The target is MOCS2A from Neoheterodontei, possibly a single domain of the protein: MGELVKITVLFFAKSRELVGNKSSELEVKSDVRPTDLLQSIISKHNSLQILSGSLLLSINEDYVDINSEEIVSLKSGDTVAVIPPISGG

The starting binder is a 116-residue nanobody, numbered sequentially rather than by an antibody scheme: EVQLQASGGGLVQAGGSLRLSCAASRSLDDFESMGWYRQAPGKQRELVASIWDGSYKIYPDSVKGRFAISRDNAENTVYLQMNSLKPEDTAVYYCNTMDSDDEQFWGQGTQVTVSS

The site combines a largely hydrophobic patch (target L10, F12, A81 and I83) with three flanking stretches: target A13 to R16, N60 to Y63, and the tail from P84 to G89. The nanobody's CDR2 covers the patch, CDR3 reaches toward K14 and the tail, and framework residues meet target D62, Y63 and I86. Residues belong to the binder unless marked as the target's. Every structure and every change in binding described here comes from computation, not measurement.

The first candidate makes two CDR3 replacements, S100E and D102E. S100 only grazes target E17, while D102 rests on target A13 and K14, near the like charge of E17. The pair comes out far ahead in the prediction and becomes the current lead. E102 adds target P84 and a hydrogen bond to the K14 backbone, while E100 brushes target A13, K14 and R16. E32 takes over a salt bridge to target R16 from D53, which now pairs with target K22. Glutamate's longer reach at 102 may place the charge better, though neither replacement is isolated.

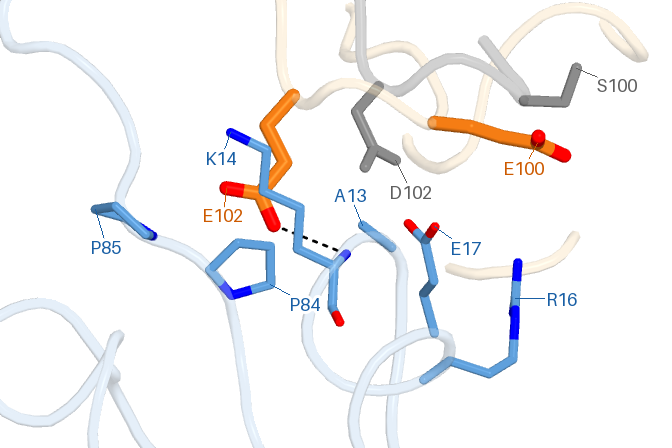
D102E and S100E near target A13, K14, R16, E17 and P84, with old side chains gray, new ones orange and target residues blue. Each close-up shows one of several predicted models, with close polar atoms joined by dashes; the discussion ignores those that don't recur across predictions.

Next come D53L, in CDR2, and E102Y. Besides its salt bridge, D53 touches target F12, and E102 holds the target's K14 backbone. The calculation disfavors this candidate. L53 keeps F12 but cannot pair with K22, and Y102 bonds to the target's A13 backbone instead and loses P84. Removing two acids from beside basic target residues may be the cost.

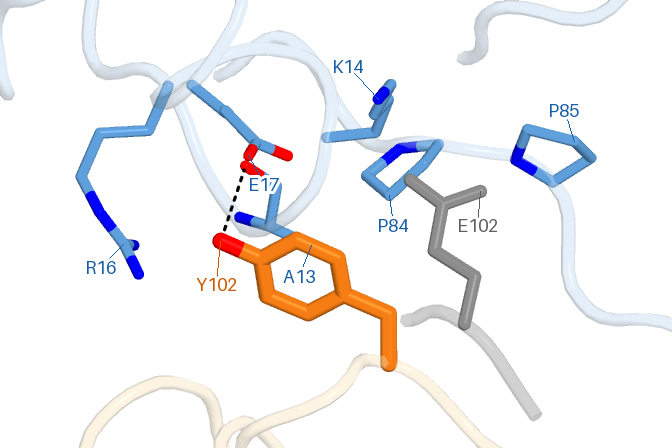
E102Y beside target A13, K14 and P84.

I58V and Q104N each shorten a side chain. I58, in CDR2, lies against target S58, Y63 and I83, while Q104, in CDR3, touches target I86 and hydrogen-bonds to P85 and S87. Together they are predicted to be harmful. V58 loses I83, and N104 retains only S87, so reduced reach is a plausible cause.

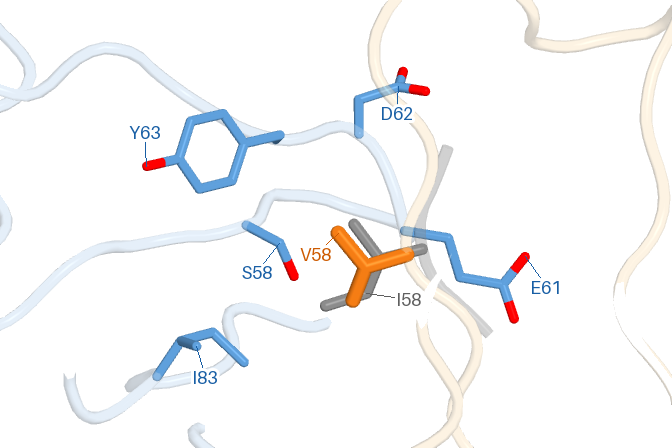
I58V among target S58, Y63 and I83.

Another candidate combines E32D with Y56M. E32, in CDR1, touches target F12 and A13 and pairs with R16. Y56, in CDR2, spreads over target L10, F12, E61, T79 and A81, hydrogen-bonding to S58 and the E61 backbone. The candidate falls far behind in the prediction. No reliable complex emerges, perhaps because methionine cannot supply the ring's polar contacts, although E32D may contribute.

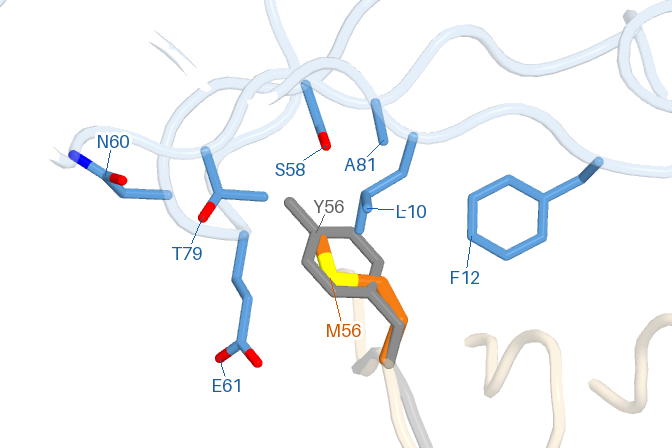
Y56M with target L10, F12, S58, E61 and A81.

E32G and Y56N revisit those positions, replacing the partner of target R16 and the ring over target L10 and F12. The calculation strongly disfavors them. Again the binder has no dependable placement. Glycine cannot form a salt bridge and asparagine covers little hydrophobic surface, and either could matter.

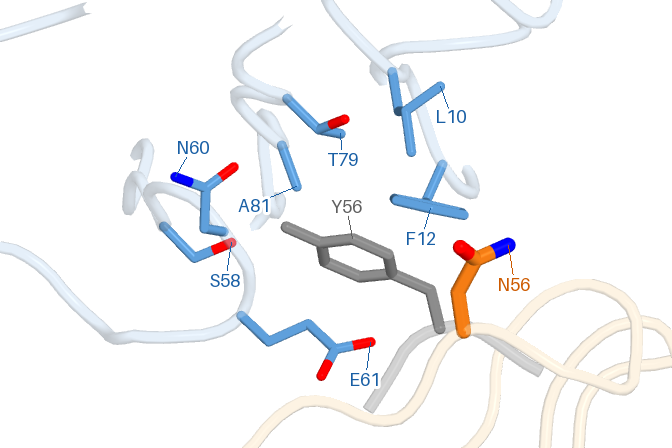
Y56N with target L10, F12, S58, E61 and A81.

W52F alters the CDR2 tryptophan lying on target F12, I83, P84 and I86. It is predicted to be very harmful. F52 keeps the others but misses I86, and Q104 loses part of its hold on target S87. The larger indole ring probably helps span the patch and the tail.

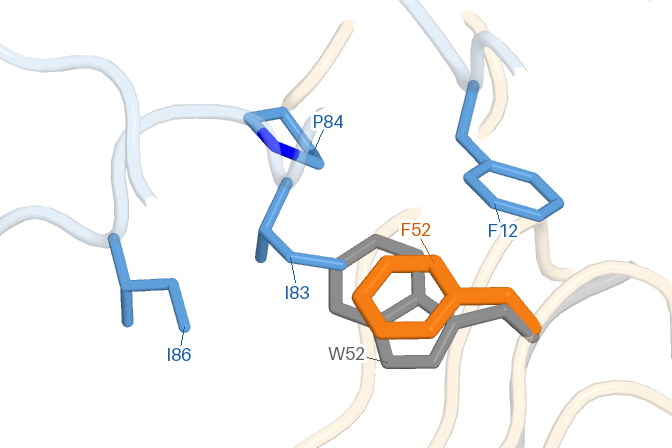
W52F against target F12, I83, P84 and I86.

E32D is now paired with I58V, changing the acid at target R16 and the side chain against target S58, Y63 and I83. This candidate comes out far behind in the prediction. V58 keeps its neighbors, whereas D32 loses F12 and R16 and only skims A13. That points to aspartate being too short, without proving it.

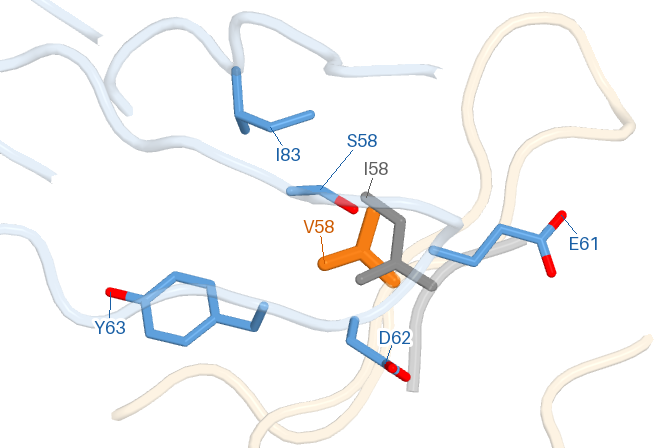
I58V beside target S58, Y63 and I83.

Q104N alone shortens the glutamine running along target P85, I86 and S87. The calculation disfavors it. N104 retains just a hydrogen bond to S87, suggesting that in this setting the shorter amide reaches the tail poorly.

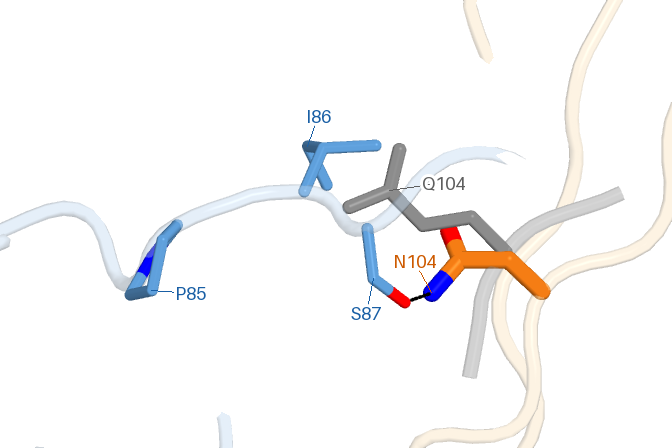
Q104N next to target P85, I86 and S87.

Y56H and K57L change neighbors in CDR2. Y56 covers the patch around target L10 and F12, while K57 has only a glancing contact with target E61. The pair is predicted to be helpful and joins the current lead. H56 keeps target L10, F12, A81 and the bond to S58, and its backbone partner shifts from target E61 to N60. L57 settles against E61. Histidine is still a flat ring that can hydrogen-bond, which may explain its fit, but the gain could come from either replacement.

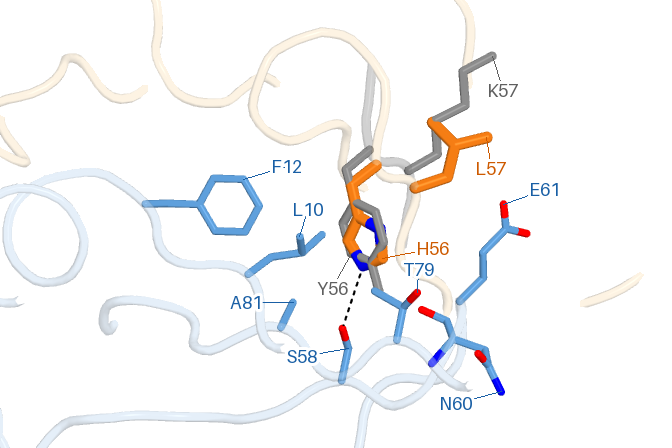
Y56H and K57L near target L10, F12, S58, N60 and E61.

E102M replaces the acid that touches target A13, K14 and P84 with an uncharged chain of similar length. It lands far behind in the prediction. The model finds no convincing complex. Length alone seems insufficient, since methionine offers neither the charge nor a good acceptor for the target's backbone.

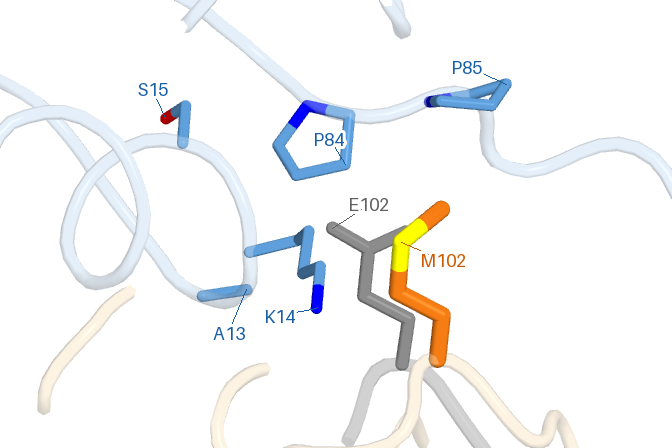
E102M beside target A13, K14 and P84.

The following candidate couples E102M, at target K14, with Y59S in CDR2, where the main chain hydrogen-bonds to that of target E61 and Y63. The calculation strongly disfavors it. S59 preserves those bonds, which need no particular side chain. M102 touches target K14 and P84 without the backbone bond, and H56 loses its hydrogen bonds. E102M is the likelier cause, given its result alone.

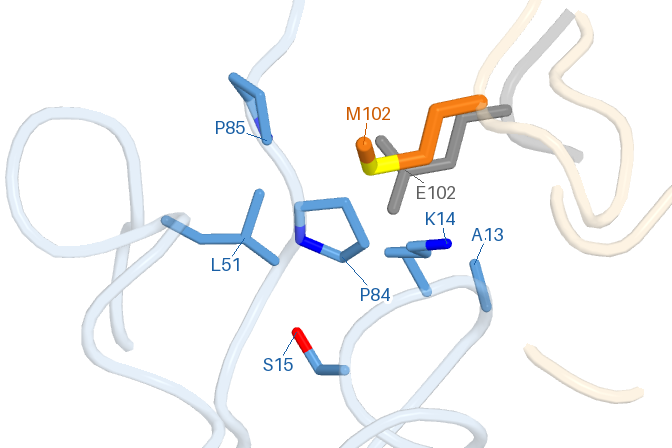
E102M with target A13, K14, S15 and P84.

I58V is tried alone, trimming a methyl group from the side chain facing target S58, Y63 and I83. It comes out ahead in the prediction and is carried forward. V58 touches the same residues, so the contacts do not explain the gain. Its earlier appearances came with other replacements and before H56 and L57 were present.

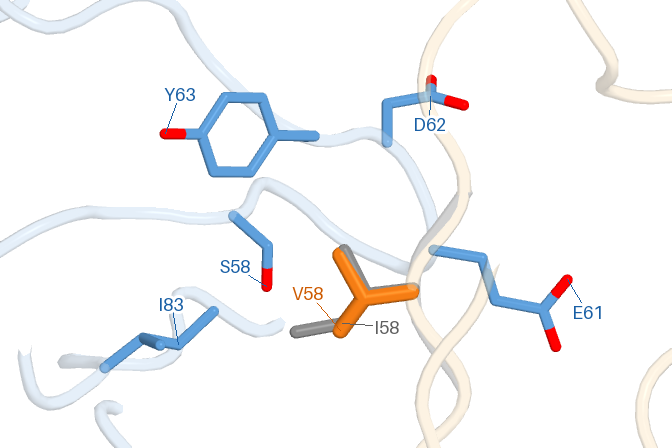
I58V facing target S58, Y63 and I83.

M98D and D99Y lie in CDR3, where M98 rests on target P84 and D99 just brushes target A13. They are predicted to be very harmful. No trustworthy complex results. A charge against proline's nonpolar ring could be costly, as could the added bulk at 99.

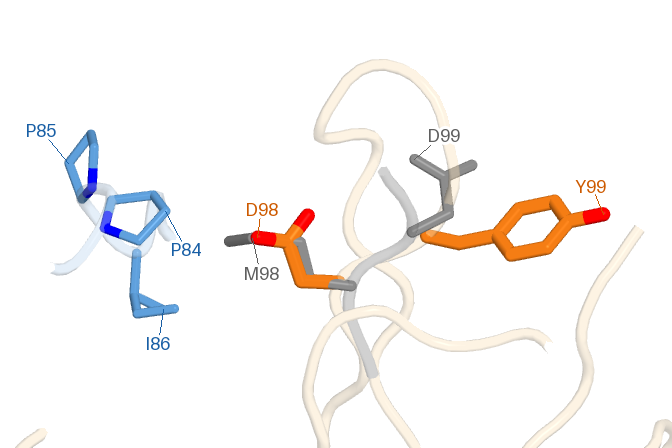
M98D and D99Y, overlaid on the earlier design's pose, near target P84, P85 and I86.

W52I puts a branched aliphatic residue where tryptophan covers target F12, I83 and P84. The calculation strongly disfavors it. The binder finds no settled position, suggesting that hydrophobicity cannot substitute for the broad ring.

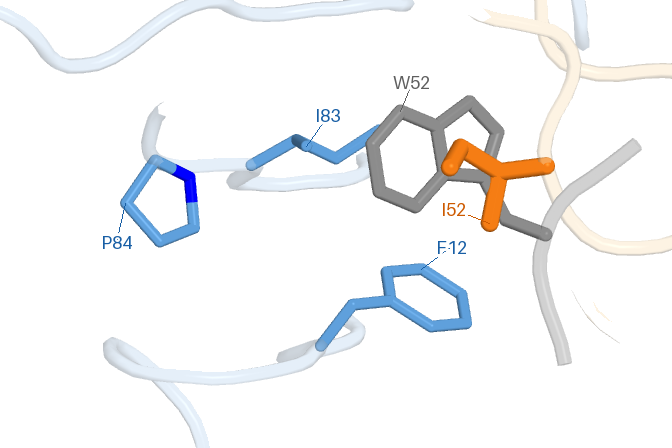
W52I at target F12, I83 and P84.

V58R brings a long, charged chain to valine's place among target S58, Y63 and I83. The prediction puts it far behind. There is no credible pose to inspect, but arginine is probably too large and polar for this space.

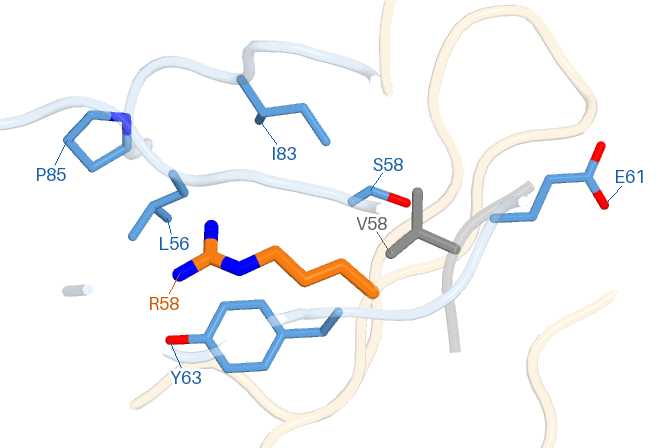
V58R among target S58, E61, Y63 and I83.

D53G is combined with Q104N. D53 touches target F12 and pairs with K22, while Q104 touches target I86 and bonds to S87. The calculation favors this candidate, which becomes the current lead. G53 gives up the salt bridge and most contact with F12. N104 bonds to both the backbone and side chain of S87, and framework W106 gains target G88 and G89. A better-seated tail may be the reason. Since Q104N alone was disfavored earlier, the gain may depend on G53 or on the intervening CDR2 replacements.

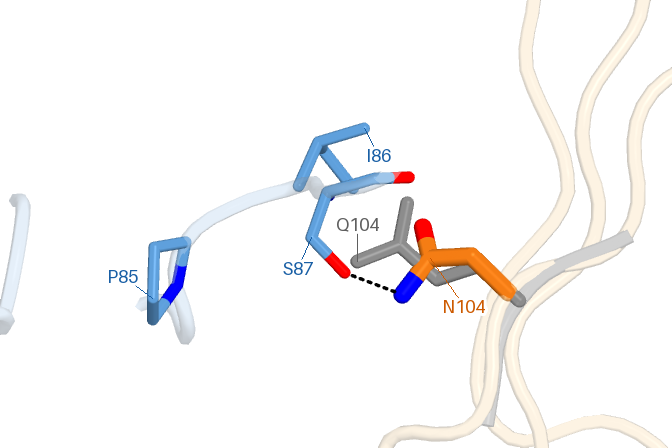
Q104N along target P85, I86 and S87.

V58L and E102D change the valine against target S58, Y63 and I83 and the glutamate on target A13, K14 and P84. The pair is predicted to be very harmful. L58 loses Y63, as does framework L47. D102 keeps the K14 backbone bond but loses P84 and sits near target E17. Both altered shape and charge repulsion could contribute.

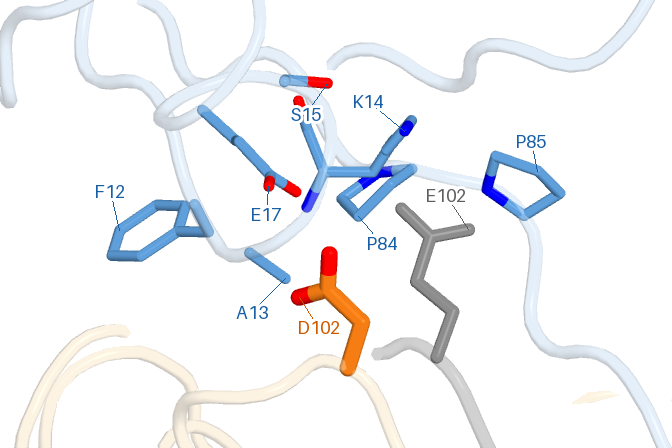
E102D near target A13, K14, E17 and P84.

W52Y accompanies E102D, replacing the indole over target F12, I83, P84 and I86 and the glutamate at target K14. This candidate comes out far behind in the prediction. The complex cannot be modelled with confidence. A smaller ring and a shorter acid both fit earlier losses, and their effects cannot be separated.

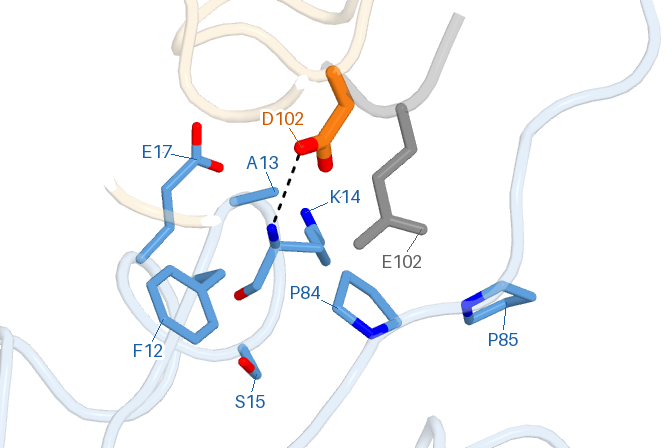
E102D with target F12, A13, K14, E17 and P84.

V58N and D99N introduce amides where V58 meets target S58, Y63 and I83 and D99 skims target A13. The calculation strongly disfavors them. N58 bonds to S58 but gives up the nonpolar packing, N99 makes no lasting contact, and H56 loses its bond to target N60. The hydrogen bond probably cannot repay the lost packing, though D99N may also matter.

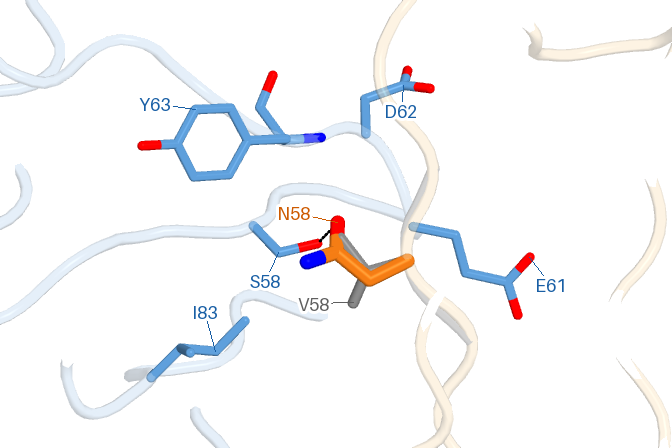
V58N beside target S58, Y63 and I83.

The best design overall carries D53G, Y56H, K57L, I58V, S100E, D102E and Q104N. It is far ahead of the start in predicted binding, with a confidently modelled interface: EVQLQASGGGLVQAGGSLRLSCAASRSLDDFESMGWYRQAPGKQRELVASIWGGSHLVYPDSVKGRFAISRDNAENTVYLQMNSLKPEDTAVYYCNTMDEDEENFWGQGTQVTVSS

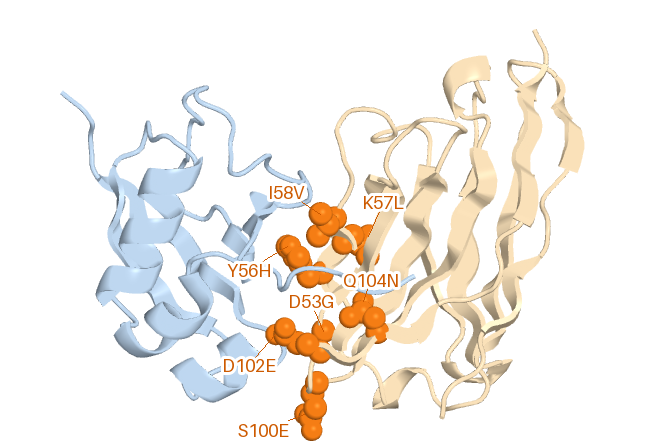
The final complex, with the target pale blue, the binder pale orange and side chains that differ from the start as orange spheres.

For this target, the predictions favor a hydrophobic center with polar contacts around it. Position 52 wants tryptophan across target F12, I83, P84 and I86. Position 56 suits a ring that also hydrogen-bonds to target S58, with histidine beside L57 doing best. Position 58 suits a compact, beta-branched side chain against target Y63 and I83, next to the main-chain pairing at 59.

At the basic edge, the predictions favor glutamates: E32 and E100 pair with target R16 in the final model, and E102 reaches the K14 backbone. The target's tail is held by nonpolar M98, framework Y37 and W106, and an amide at 104 whose preferred length depends on its surroundings. The salt bridge from 53 appears dispensable.

The calculation argues against smaller residues at 52, arginine at 58 and methionine at 102. On weaker evidence from paired replacements, it also discourages shortening the acids at 32 and 102, removing the ring at 56, placing leucine or asparagine at 58, and putting a charge at 98.